Designing a nanobody against a Pseudomonas RES domain-containing protein

The target is a RES domain-containing protein from Pseudomonas: MLAWRIAKAGDIEDLSGSGAAMFGGRWNHPDHAALYLSLNPAECALDTLLLAGHVPEWPLKLMTLRLPDDPALYRHPMPAELPAGWDALPANSPGMDFGSRWLERGEQLGLILPSVVTGQASGLLINPEHPASSQIHRVEIVDFSYGRPDRKAFC

The starting nanobody, numbered sequentially rather than by an antibody scheme: EVQLVESGGGLVQPGRSLTLSCAASGFTVSDYIMGWYRQAPGKQRELVAAINSGSTKYADSVKGRFTISRDNAKNSIYLQMNSLRPEDTALYYCAIIGSLLGWGFGFEEPYYWGQGTQVTVSS

Predicted structure:
Amino acid sequence: MLAWRIAKAGDIEDLSGSGAAMFGGRWNHPDHAALYLSLNPAECALDTLLLAGHVPEWPLKLMTLRLPDDPALYRHPMPAELPAGWDALPANSPGMDFGSRWLERGEQLGLILPSVVTGQASGLLINPEHPASSQIHRVEIVDFSYGRPDRKAFC
Amino acid sequence: EVQLVESGGGLVQPGRSLTLSCAASGFTVSDYIMGWYRQAPGKQRELVAAINSGSTKYADSVKGRFTISRDNAKNSIYLQMNSLRPEDTALYYCAIIGSLLGWGFGFEEPYYWGQGTQVTVSS
């Protein structure tokens, strides 16, 4: 199956999850390597824009990845399985605890999670320490842009 | 416009304390993963401490001596530095490391830095 990632040009090729391990993220505390992917490239772009609060000033890249298709490699929690407060803005401990616990168990390659933006199950958290992570392949990296602020466009 | 202004650096004797401040404008610090980095002469910039909504992270060399904190009312982060040593001498930078809004996480290379404040620990 396909998944997508948007990041700064300097970070895009690093699939180790080391940034999340150092600093944490929405679904992990520090000291847990995690790779944050999206199952939907349009939502990936929307989430990046909301991250910045404005159009990002830095050069961005969009990466397409191919992941193994075996459904046993993925967990897709029902909404009732998610902790209260998983959708906090900004992210806080309930979601971080849940994702960190899943990473520690190490039972699956990927965790399919809802987007706080759309509510759709389009977030994909990867455990880079899972043996099946070697089956993740980069398909393509392209320049990514929201368009120039000085160009007129019709919506 | 995003702006980070560090202050509180200076010359101090070993074993003393300093508090660094970083006043932010153009964004809300609690929405982001924020941190302090330092660069000693002839060395690369290194992480000192980071803070997000759920946890803190410290470099091993400063654990137990330094404390990062956040004041949302003042839109500021702080670094309390106790038991200062000569090896803590560096230019200290405030940084935006990542976001906690959407599908957010921290990046190893922060995407915004302040001007820095000099800390010199000398006997």

Every structure and binding change described here is computed, not measured.

What is the net effect on binding of the swap S30Y in the binder's CDR1?

Prediction: No net effect. S30 only grazes target P90, whereas tyrosine rests against it. Binder L100 meanwhile leaves P90 for target G25 and M96, so the packing may be more rearranged than improved. S30 stays.

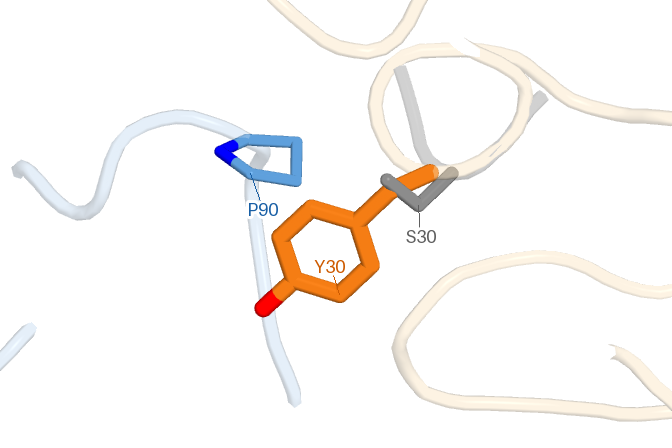
S30Y beside target P90, with the old side chain gray, the new one orange and target residues blue. Here and below, any dashes link polar atoms that lie close in one sampled model; the description keeps to bonds found in a majority of the models.

Would Y111R, in CDR3, make a stronger or a weaker candidate?

Prediction: Weaker, it seems. Y111 lies against target K8 and W58, and its backbone hydrogen-bonds to W58. Arginine keeps only the W58 packing, and backbone bonds from binder L101 to target R26 and binder P110 to target K8 disappear. An aromatic ring probably suits this spot better than a positive charge beside lysine.

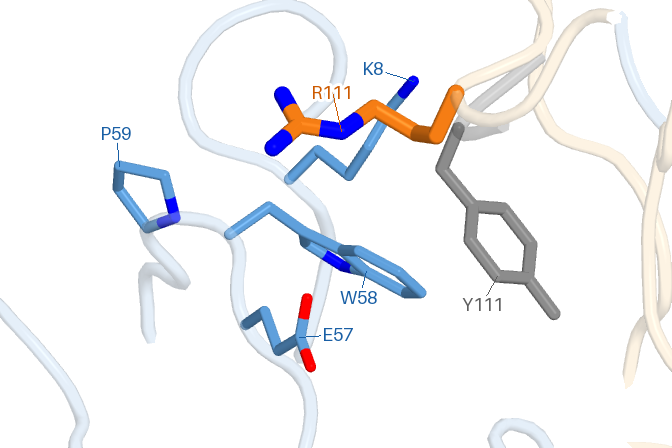
Y111R with target K8, E57, W58 and P59.

Compare G54H, in CDR2, with the best design so far: which binds more tightly?

Prediction: Neither; they look equivalent. Glycine scarcely reaches target S93 and M96. Histidine hydrogen-bonds to target N92 and leans on N92 and S93, while binder L100 loses target P90. The new polar contact may only repay the cost of displacing water.

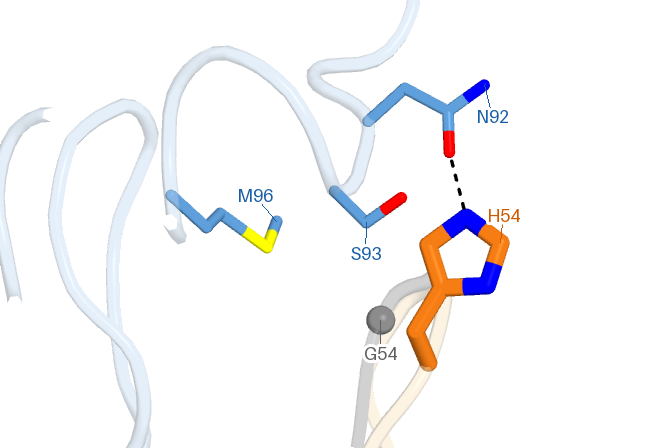
G54H with target N92, S93 and M96.

If the CDR3 variant W103Y were built, would it beat the best design so far?

Prediction: Probably not; they would be even. Tryptophan nestles among target W27, Y36, L37, D47, L113, G123 and L124, bonding to the L37 backbone. Tyrosine covers less of this pocket but adds hydrogen bonds to the target L124 and L125 backbones. With other loop contacts also shifting, gains and losses appear to cancel.

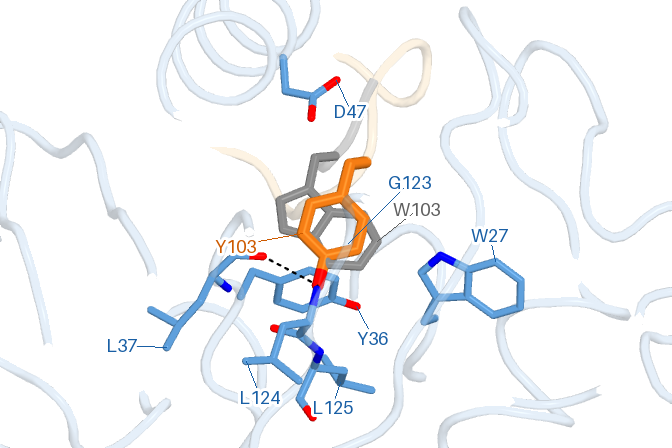
W103Y with target W27, Y36, L37, D47, G123, L124 and L125.

Is W103V, a much smaller replacement, a gain or a loss for binding?

Prediction: Seemingly neither. Valine touches only target D47, giving up the rest of the pocket and the hydrogen bond to target L37. The contacts do not explain why this costs so little. W103 stays.

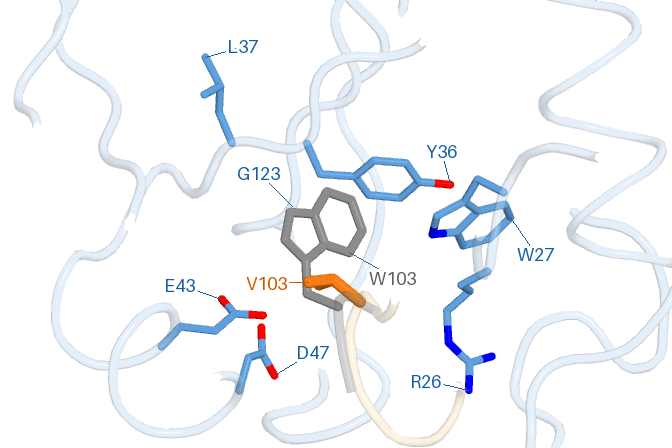
W103V with target W27, Y36, L37, D47 and G123.

Does K57I, in CDR2, outperform the best design so far?

Prediction: Yes, it does. Lysine's salt bridge to target D31 gives way to isoleucine packing against target P30. In CDR3, F105 gains target G19 and A20 and F107 gains target A52, while W103 loses its packing with target L37. Water competes with salt bridges, so a nonpolar contact may be worth more here. K57I is carried forward.

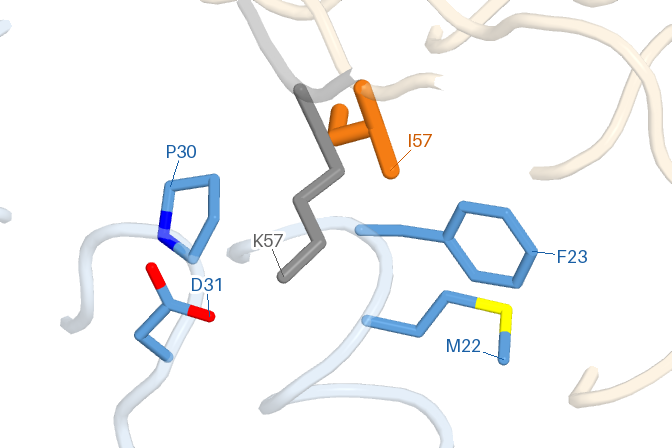
K57I with target M22, F23, P30 and D31.

What is the net effect of adding G104W, in CDR3, to the K57I design?

Prediction: No net effect. Glycine shares a backbone hydrogen bond with target R26, whereas tryptophan finds no lasting partner. Binder W103 regains target L37, but binder S99 and F105 shed contacts. Why these losses are tolerated is unclear.

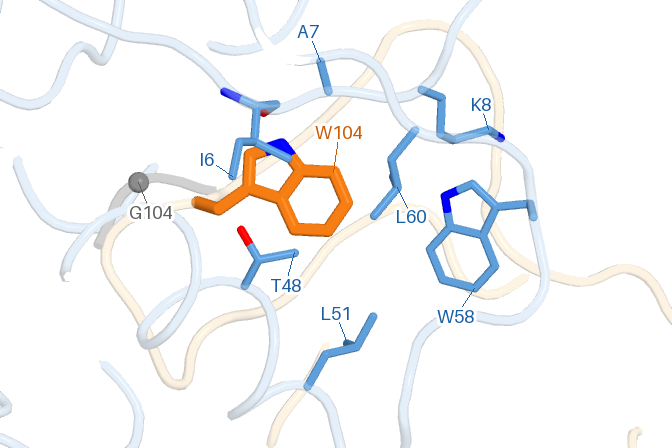
G104W with target K8, T48, L51 and W58.

Would E108A, also in CDR3, make a stronger or a weaker candidate?

Prediction: Neither; it seems equivalent. Glutamate sits near the like charges of target D11 and D14 and presses against D11. Alanine merely brushes target D11 and G19, and nearby loop contacts reshuffle. Any relief from repulsion may be offset by lost packing.

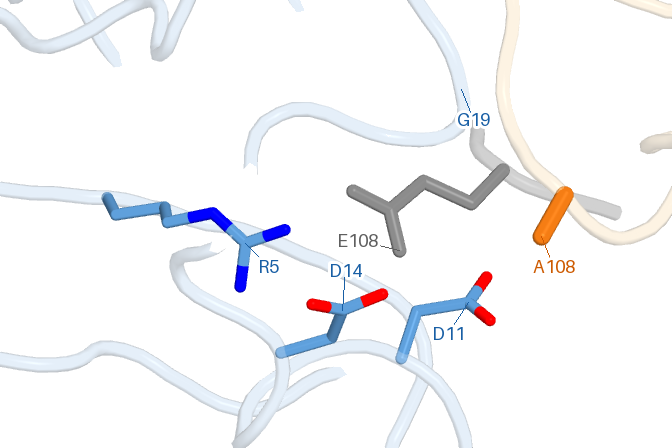
E108A with target R5, D11, D14 and G19.

Which binds more tightly, the CDR3 variant G102L or the best design so far?

Prediction: The G102L variant. Leucine keeps glycine's backbone bond to target R26 and reaches target L50, V116 and V117. Binder G106 also gains backbone bonds to target A20 and G24, though some other loop contacts go. Covering a hydrophobic patch that glycine cannot reach is the likely benefit. G102L is kept.

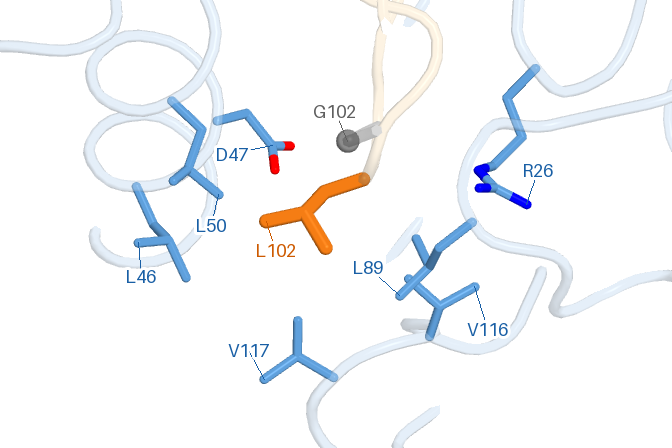
G102L with target R26, L50, V116 and V117.

If G106S were built into CDR3, would it beat K57I+G102L?

Prediction: Probably not; it would fall short. Glycine's backbone bonds to target A20 and G24 vanish, and serine only skims target R5 and G19. Binder G104 loses its bond to target R26, and binder F105 leaves target A20 and Y36. The loop may need glycine's small size or flexibility to lie this close.

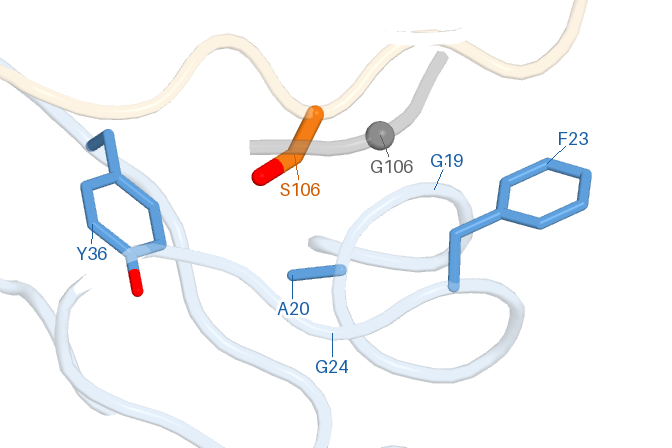
G106S with target G19, A20, G24 and Y36.

Back in CDR2, is G54V a gain or a loss for binding?

Prediction: Seemingly a gain. Glycine has no stable contact in this design, while valine settles against target N92 and M96. Since histidine brought no benefit, a compact nonpolar group beside methionine may be what counts, although histidine was tried in an earlier design. G54V is carried forward.

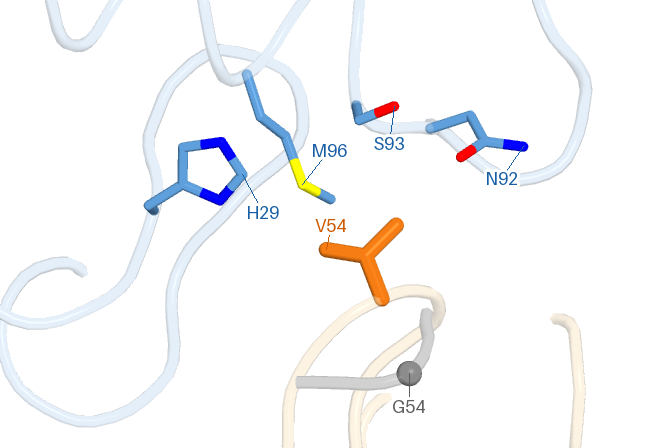
G54V with target H29, N92, S93 and M96.

Does the nearby swap N52T outperform the best design so far?

Prediction: No, it underperforms. Asparagine hydrogen-bonds to the backbone of target F23, which threonine hardly contacts. Binder Y112 also loses target W58, and binder W103 trades contacts. Threonine's hydroxyl probably lacks the reach to replace the amide.

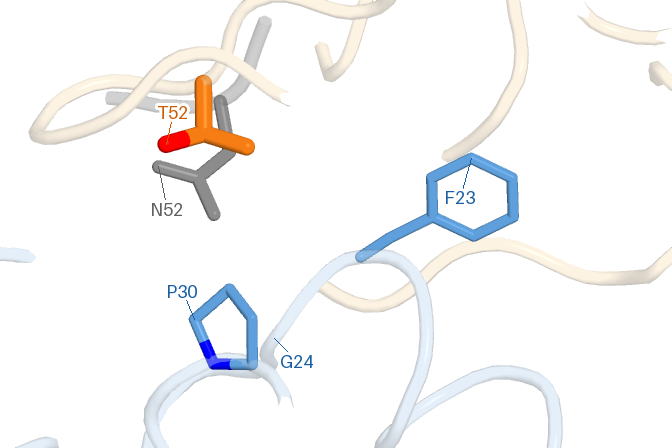
N52T with target F23, G24 and P30.

What is the net effect on binding of G104Q, in CDR3?

Prediction: A net loss. Glycine's backbone now bonds to both target R26 and D47. Glutamine exchanges these for packing against target Y36, and binder W103 bonds to target R26 instead of L37. Size alone cannot explain this, because tryptophan was tolerated earlier. The loop may have come to depend more on this glycine since then.

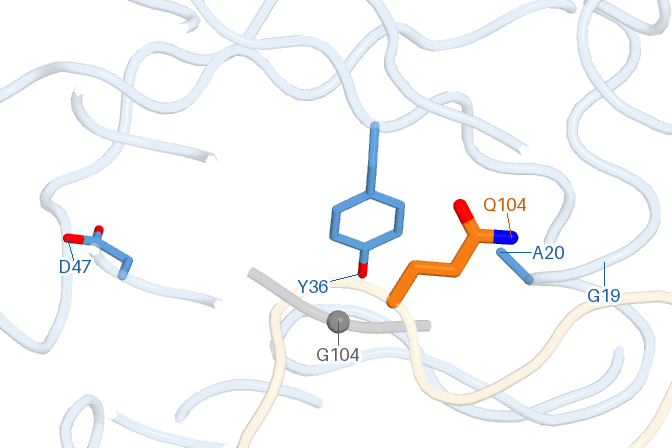
G104Q with target G19, A20, Y36 and D47.

Would L102F, in CDR3, make a stronger or a weaker candidate?

Prediction: Neither, it seems. Phenylalanine keeps the bond to target R26 and still covers target L50, V116 and V117. It gains target L89 but gives up leucine's contacts with L46 and D47. Either hydrophobic side chain appears to serve, and leucine stays.

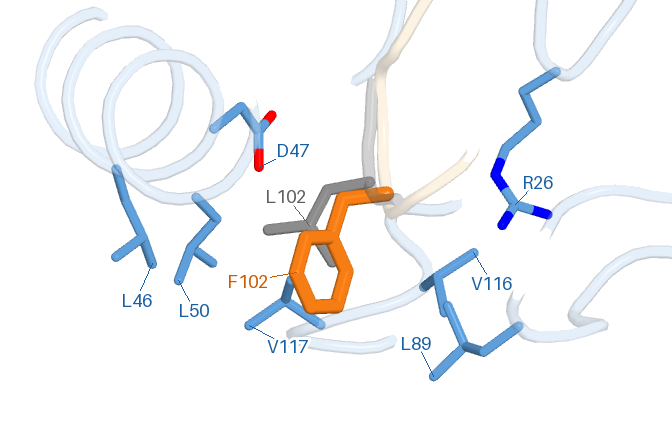
L102F with target L46, D47, L50, L89, V116 and V117.

Compare D31M, in the binder's CDR1, with the best design so far: which binds more tightly?

Prediction: Neither; they look equivalent. Aspartate is only just in contact with target P90, while methionine lies across target L89 and P90. As with S30Y, extra packing on this loop seems to add little.

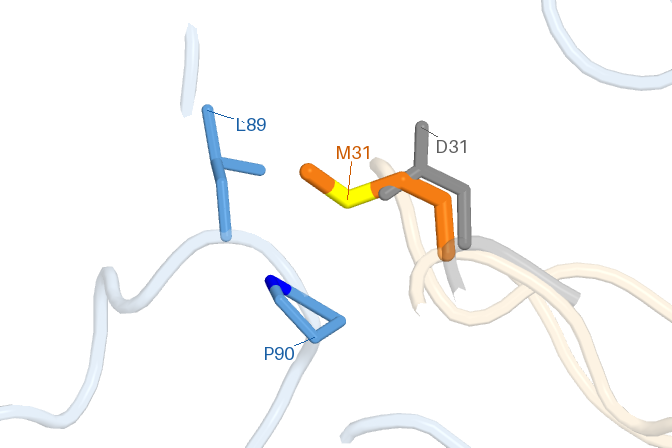
D31M with target L89 and P90.

If the CDR3 variant L101A were built, would it beat the best design so far?

Prediction: Probably not; it would fall short. Both residues bond to target R26 through the backbone, so direct contacts do not explain the drop. Among other shifts, binder W103 loses its packing with target L37. Leucine may help hold the loop in shape.

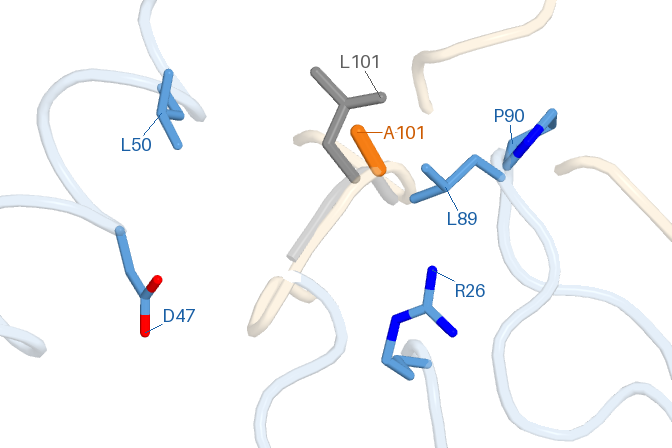
L101A with target R26, D47, L50, L89 and P90.

The best design overall is G54V+K57I+G102L, predicted to bind far better than the start and modelled with a confident interface: EVQLVESGGGLVQPGRSLTLSCAASGFTVSDYIMGWYRQAPGKQRELVAAINSVSTIYADSVKGRFTISRDNAKNSIYLQMNSLRPEDTALYYCAIIGSLLLWGFGFEEPYYWGQGTQVTVSS

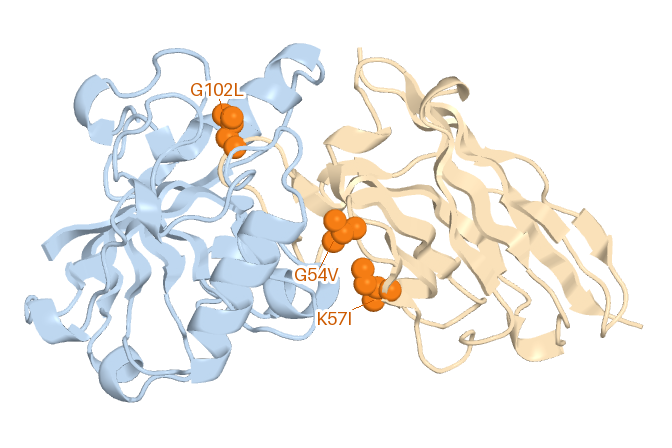
The final complex, with the target pale blue, the binder pale orange and the changed side chains as orange spheres.

The predictions favor hydrophobic side chains at particular binder positions: valine at 54 against target N92 and M96, isoleucine at 57 against target P30, and leucine or phenylalanine at 102 against target L50, V116 and V117. These add to a core where binder I33, L47, A50 and I97, all untested, surround target F23.

They also favor keeping the binder's N52 amide, its Y111 ring and its L101, along with the glycines at 104 and 106 that let CDR3 bond to the target backbone. Binder W103 fills a pocket, yet tyrosine or valine does about as well, and neither extra packing near target P90 nor removing the binder's E108 charge is expected to help. The swaps to avoid are those that break backbone hydrogen bonds, trim binder L101 to alanine or place arginine beside target K8.